The target was a PqqD family protein from Megasphaera massiliensis.

Target sequence (residues unprefixed): MEYKVVYDWIKDKKPLNKALKSKDNQDLLIVCSSSLDIYYFNTTAALILKAANGKNTVDEIKKMFLMRFEVDESQLETDLVDTIRDLQWKNLIVLEA

Starting antibody Fv (H: heavy, L: light, each numbered sequentially): VH: QVQLQQSGTELKKPGASVKISCKATGYDIADSILEWIKQRPGHGLEWIGEILPKFDFLNYNENFKGKATFTANTSSNTVYMQLSSLTSEDSAVYYCARRENYNDRLYWGQGTLVTVSA VL: DIVMTQSQKFMSTSVGDRVSVTCKASQNIGNAAAWYQEKPGQSPKTLIYSTSKRASGVPDRFTGSASGTDFTLTITNVQSEDLAEYFCQQYYSLYTTFGGGTKLEIK

In silico complex, binder last:
């Protein structure tokens, strides 16, 4: 319920990747933030960052994930909320209108 | 019926570039995952990467970053792969392949032979 | 990267036999496995996707199965036209990867 309310608030927002640099290394994405912190991300966060072009809505990114993975839609919405909050906290994305 | 028609055989010299086309009929390229695969004798199949044109999403195998570049023209229903700075290691058959989603079969193009020699 | 290992590079069989081509994933990939057939002079053709689903037009004698990370393509009543190289693929992760291939020879 709380996750669905948060998802409904953000679903039409357009994530924009704010990373200075990124590089794939094996199964991880290595990302440098604007504050020069280095982070390592698995598949979910890596795909969000690669899709966060300021043009795709959160809901469109969800549809992309549903094309790429066998996952429950409700669980995916929860995972997107958690991951987007984490990326925002790390200054790696902003959510634009 | 779904069909992927690739451009023809390419003969190139080292240092040149090549652009391979993959024209789709029977579906809209904007609505599908399109992948590129390299095949060299003795090296099996290598995944180069994928493009999802609807989302402007590009995902490259790290080994092909800087080598391969994908573009799409949705009005002509065609995806392109450009290979830059060609070497003999780039001599291979290159396939485009389409999957509607992860649960669907992969539909293969006929392949494009690229030969790089001095 | 998720490694897909086809430990047998070559297999030999006879018409009418049953043969199993194996592929081991280096980690859990769920059901995101496929099998491809490449006949001499032809492009690869999808046989199996989602571990066990046959692609349209593929004969019933081709079946896919899994036990944990061990994936198997089984061909029953082998026919002479089954002479091909068979590849597994995982499409679970950020990078998709292929097995090294198994060449099936028909006597």
């Amino acid at each position: 319920m709380e996750y669905k309310v948060v998802y409904d608030w953000i679903k039409d927002k357009k994530p924009l990747n704010k990373a200075l640099k990124s590089k794939d290394n094996q199964d991880l994405l290595i990302v440098c933030s604007s504050s020069l912190d280095i982070y390592y991300f698995n598949t979910t966060a890596a795909l969000i960052l690669k899709a966060a072009n300021g043009k795709n809505t959160v809901d469109e990114i969800k549809k992309m994930f549903l094309m790429r993975f066998e996952v429950d839609e409700s669980q995916l919405e929860t995972d997107l909320v958690d991951t987007i909050r984490d990326l925002q906290w790390k200054n790696l994305i902003v959510l634009e209108a | 019926q779904v069909q992927l028609q690739q451009s023809g055989t390419e003969l190139k010299k080292p240092g040149a570039s090549v652009k391979i086309s993959c024209k789709a009929t029977g579906y809209d390229i904007a609505d599908s995952i399109l992948e590129w695969i390299k095949q060299r004798p003795g090296h099996g199949l290598e995944w180069i990467g994928e493009i999802l044109p609807k989302f402007d999403f590009l995902n490259y195998n790290e080994n092909f970053k800087g080598k391969a570049t994908f573009t799409a023209n949705t009005s002509s229903n065609t995806v392109y792969m450009q290979l830059s700075s060609l070497t003999s290691e780039d001599s291979a058959v290159y396939y485009c392949a389409r999957r509607e989603n992860y649960n669907d079969r992969l539909y293969w193009g006929q392949g494009t032979l690229v030969t790089v020699s001095a | 990267d998720i490694v897909m290992t086809q430990s047998q590079k070559f297999m030999s069989t006879s018409v009418g036999d049953r043969v199993s081509v194996t592929c081991k994933a280096s980690q859990n990939i769920g059901n995101a496995a496929a099998w491809y057939q490449e006949k001499p002079g032809q492009s690869p053709k999808t046989l199996i996707y989602s571990t066990s689903k046959r692609a349209s037009g593929v004969p019933d004698r081709f079946t896919g199965s899994a036990s944990g990370t061990d994936f198997t393509l089984t061909i029953t009543n082998v026919q002479s036209e089954d002479l091909a190289e068979y590849f597994c693929q995982q499409y679970y992760s950020l990078y998709t990867t292929f097995g090294g291939g198994t060449k099936l020879e028909i006597k």

All structures and binding changes were computational predictions, not laboratory measurements.

Step 1 combined H:F55Y with H:Y102K and gave a predicted gain, becoming the reference for the next comparison. In CDR-H2, the tyrosine kept the backbone hydrogen bond to N56 and the packing against E60 and M64, but left K63 and M67. In CDR-H3, the lysine gave up contacts with R68, F69 and E70, kept a backbone bond to M67, and added a hydrogen bond to the L66 backbone. Neither substitution could be credited alone.

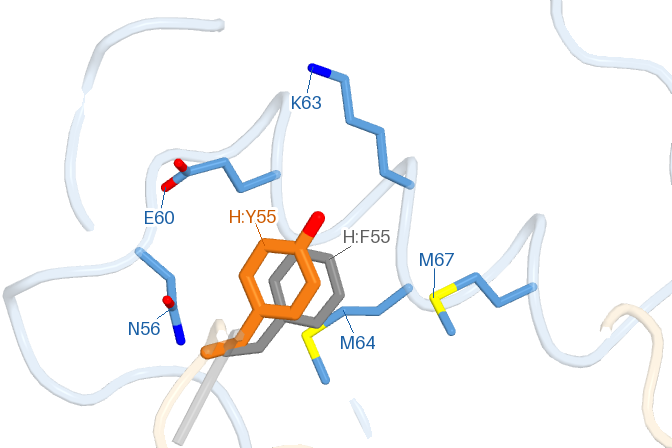
H:F55Y near N56, E60 and M64, with the old side chain gray, the new one orange and target residues blue. Each close-up shows one of several predicted models, with close polar atoms joined by dashes; only those that persist from model to model count as bonds in the text.

Step 2, H:E50Y with H:F57T, produced a large predicted loss. In the reference, H:E50 formed a salt bridge with R68, while H:F57 lay against L47, K50, A51 and M64. The variant could not be placed reliably, plausibly because it lacked both the charge and the ring.

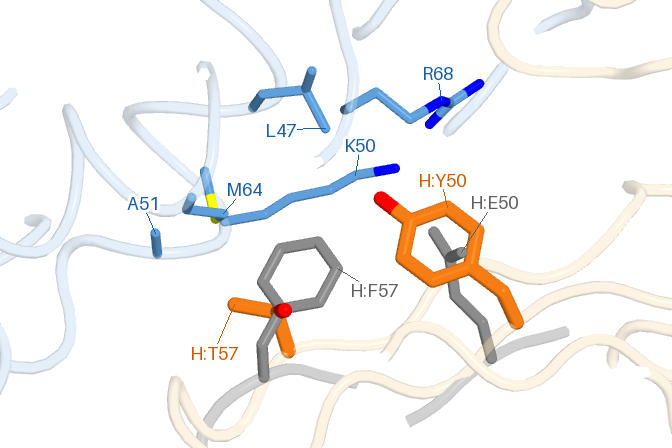
H:F57T and H:E50Y with L47, K50, A51, M64 and R68.

Step 3 tried H:E50D, H:Y55W, H:F57T and L:S93N, for a predicted loss. Aspartate preserved the R68 salt bridge and tryptophan covered K63, M64 and M67, but threonine no longer reached L47 or M64. L:N93 only grazed F69, and the binding pose moved.

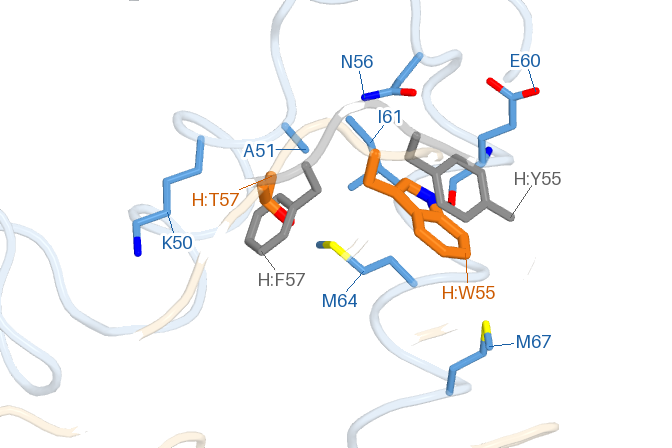
H:Y55W and H:F57T beside K50, A51, E60, M64 and M67.

In step 4, H:L52F and H:Y55F left predicted binding about level, and the reference stood. H:F52 touched the same methionines as the leucine, M64 and M67, while H:F55 regained K63 and M67. This largely nonpolar surface seemed to accept either pair.

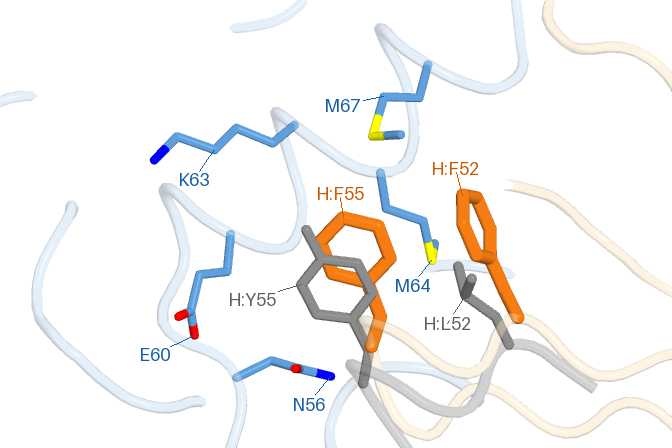
H:Y55F and H:L52F near E60, K63, M64 and M67.

H:F57D and H:N103S brought a large predicted loss in step 5, with no dependable pose. H:N103 had rested on R68 and hydrogen-bonded to its backbone, which a shorter serine might not manage. Aspartate probably suited the nonpolar L47, A51 and M64 poorly, despite the nearby K50.

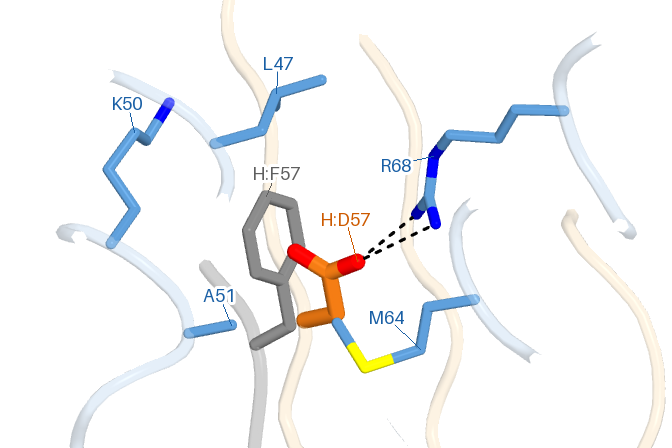
H:F57D among L47, K50, A51 and M64.

Step 6 introduced H:E50Q, H:F57E, L:Y92W and L:Y95K, and the predicted loss was large. The pose was uncertain, leaving only the old contacts as clues. Glutamine removed the charge facing R68, and glutamate put one in the phenylalanine's place. In CDR-L3, L:Y92 had only brushed F69, but L:Y95 had hydrogen-bonded to D24 and K50.

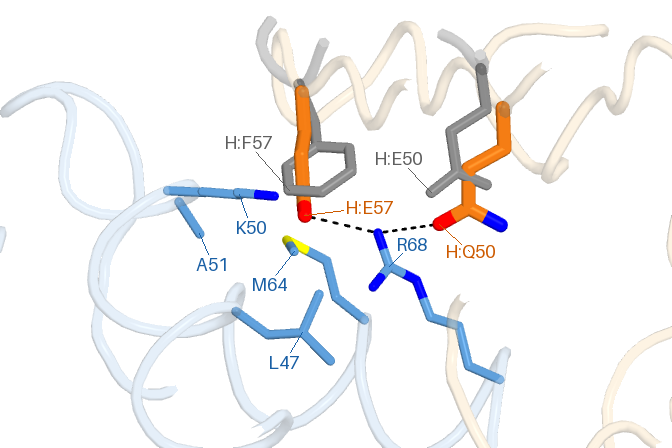
H:F57E and H:E50Q with L47, K50, M64 and R68.

Step 7 made H:E50W, H:N101V, H:N103W and L:S93K, also a large predicted loss without a reliable placement. H:N101 and L:S93 had been marginal contacts, whereas both tryptophans replaced polar partners of R68. Losing the salt bridge and crowding that arginine were plausible causes.

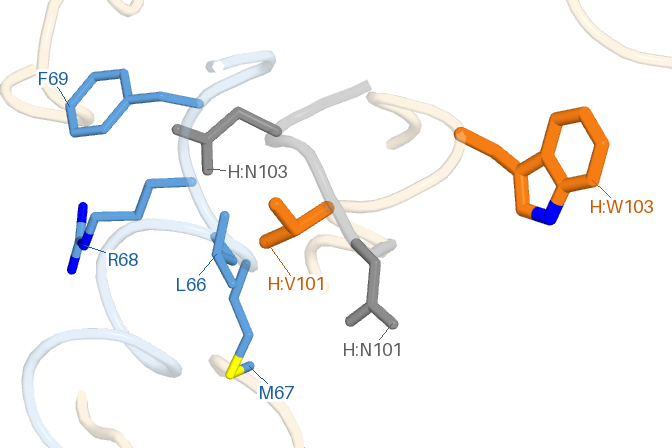
H:N103W and H:N101V, overlaid on the reference pose, near L66, M67, R68 and F69.

With H:S32W, H:Y55A, H:F57K and H:N103Y, step 8 showed a large predicted loss and no trustworthy pose. It stripped away both CDR-H2 rings that had covered M64, while adding bulk near M67 and R68. Either change could have disrupted the fit.

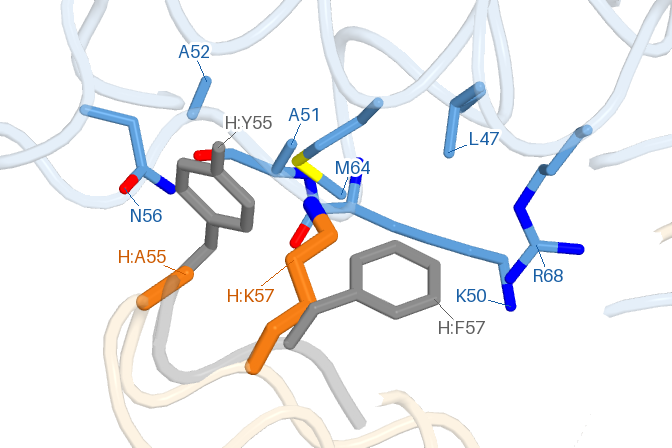
H:F57K and H:Y55A, overlaid on the reference pose, near K50, A51, N56 and M64.

Step 9 combined H:S32G, H:F57V, L:A32S and L:S93G for a predicted gain, and all four were carried forward. Valine kept the nonpolar contacts with A51 and M64, so a ring was not essential there. L:G93 made a backbone hydrogen bond to R68, where serine had only skimmed D27 and T43. H:G32 stayed at the edge of M67, and L:S32 just reached E70. The pose shifted, bringing H:I33 onto M67 and H:E50 against R68, perhaps because smaller residues left room to settle.

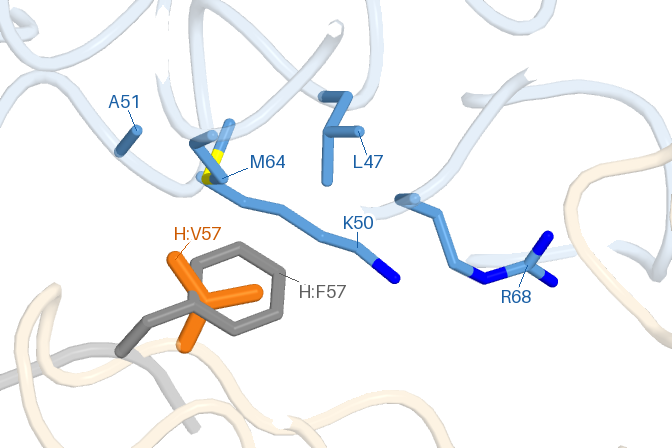
H:F57V beside L47, K50, A51 and M64.

Step 10 tested H:V57L, H:E100D, L:S32I and L:G93R, giving a large predicted loss. Leucine traded A51 for K50, while H:D100 and L:I32 had little or no contact. L:R93 lay against D27 without glycine's backbone bond to R68, and L:Y91 lost its hydrogen bonds to R68 and E70. This thinning of the light chain's polar contacts may have mattered.

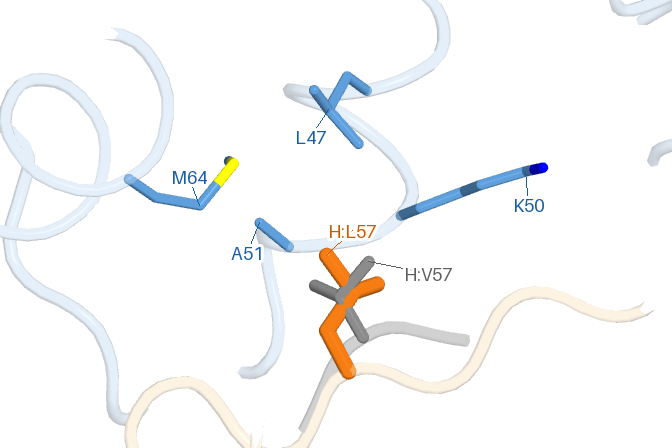
H:V57L with L47, K50, A51 and M64.

H:N101G plus L:T96R made little predicted difference in step 11, and the pair was not kept. Glycine gave up most of the asparagine's contact with M67. The arginine brought a positive charge close to R68, and L:Y91 lost its backbone bond there. The contacts did not explain why this was tolerated.

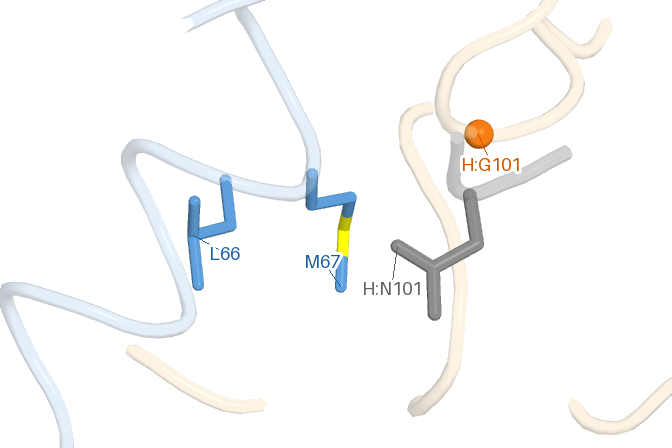
H:N101G next to L66 and M67.

Step 12, comprising H:Y55M, H:L58F, L:Y91V and L:T96N, ended in a large predicted loss. Methionine kept most of the tyrosine's partners, exchanging M67 for I61, and H:L58 and L:T96 had only faint contacts to lose. The clearest change was at L:V91, which retained none of the tyrosine's interactions with R68 and E70. L:S50 also lost its bond to E70, suggesting a weaker hold on that loop.

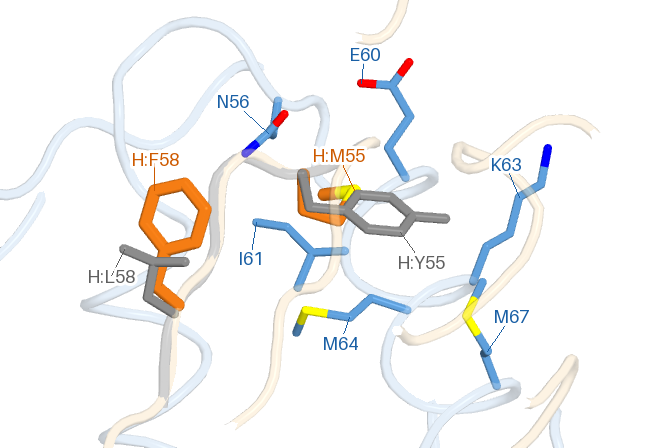
H:Y55M and H:L58F near N56, E60, I61, M64 and M67.

Step 13 paired H:L52F with L:T96R, yielding a predicted gain and a new reference. Leucine had packed against M64 alone, whereas phenylalanine spanned M64 and R68. Aromatic rings pair well with methionine and arginine, which may have helped, although L:R96 again sat near the like-charged R68. Both substitutions had appeared in neutral steps, so the benefit seemed to depend on context.

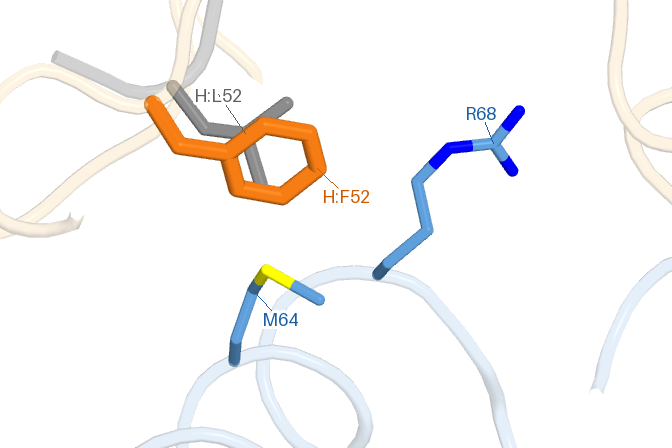
H:L52F with M64 and R68.

In step 14, H:Y55E, H:D56M, L:G93R and L:Y95Q led to a large predicted loss. Glutamate kept the N56 backbone bond but lost E60, K63 and M67, and glutamine abandoned D24, N25 and Q26. H:D56 had hardly touched N53. Since L:R93 retained the backbone bond to R68 this time, the missing tyrosines offered a likelier explanation.

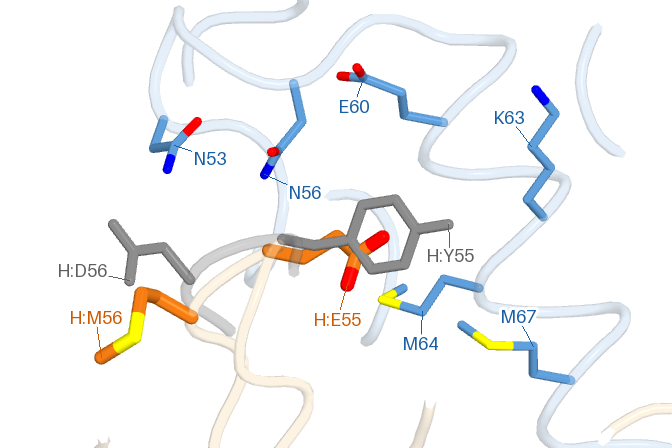
H:Y55E and H:D56M near N53, N56, E60, K63 and M64.

Step 15 made H:D104H and L:L94S, with a predicted loss. Histidine, replacing a marginal contact, bonded to the M67 and F69 backbones and leaned on F69 and E70. Serine still contacted T43 and R68, but lost D24, A46 and the backbone bonds to Q26 and T43. The new CDR-H3 contacts apparently did not make up for the leucine.

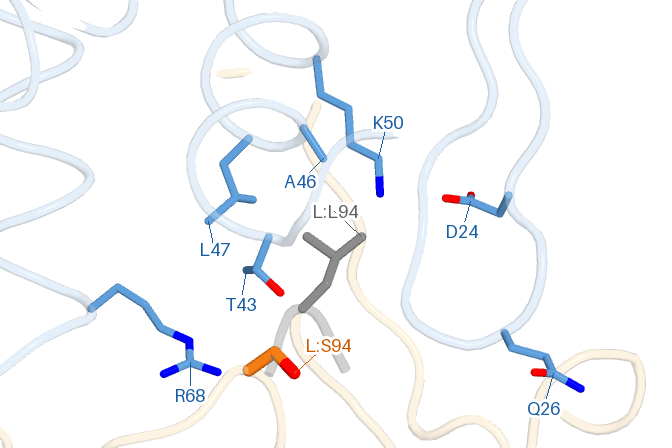
L:L94S among D24, Q26, T43, A46 and R68.

H:Y55M with L:R96L gave a predicted loss in step 16. Methionine held N56 and M64 and reached I61, but left E60, K63 and M67. Leucine packed against R68 and removed the like-charge pairing, which looked favorable, so the lost ring was a plausible cause, though it was not tested alone.

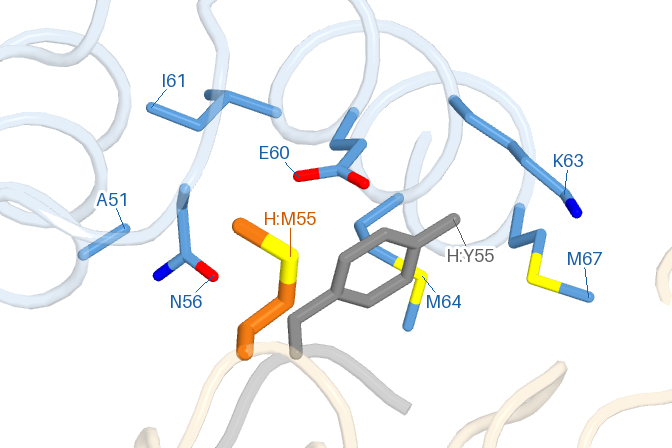
H:Y55M beside N56, E60, I61, K63, M64 and M67.

The best design was the step 13 reference, a large predicted gain over the start with a confidently modelled interface. It carried H:S32G, H:L52F, H:F55Y, H:F57V, H:Y102K, L:A32S, L:S93G and L:T96R.

Final sequence: VH: QVQLQQSGTELKKPGASVKISCKATGYDIADGILEWIKQRPGHGLEWIGEIFPKYDVLNYNENFKGKATFTANTSSNTVYMQLSSLTSEDSAVYYCARRENKNDRLYWGQGTLVTVSA VL: DIVMTQSQKFMSTSVGDRVSVTCKASQNIGNSAAWYQEKPGQSPKTLIYSTSKRASGVPDRFTGSASGTDFTLTITNVQSEDLAEYFCQQYYGLYRTFGGGTKLEIK

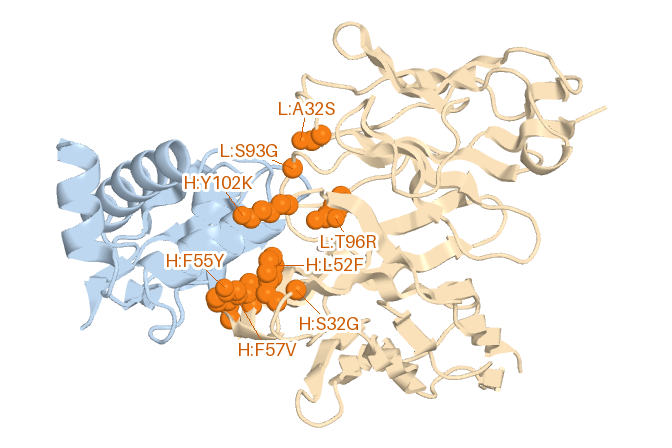
The final complex, with the target pale blue, the binder pale orange and side chains that differ from the start as orange spheres.

Overall, the predictions favored surrounding R68 with a salt bridge from H:E50, packing from H:I33 and H:F52, and backbone bonds from L:G93 and L:L94. Around M64, they favored tyrosine or phenylalanine at H:55 and a nonpolar residue at H:57, with valine in the best design. On the light chain, they favored keeping L:Y91, leucine at L:94 against T43 and A46, and tyrosine at L:95 along D24 to Q26.

The substitutions to avoid, all judged in combinations, were an uncharged residue at H:50, a charged or polar one at H:57, a nonaromatic one at H:55, and a long basic side chain at L:93.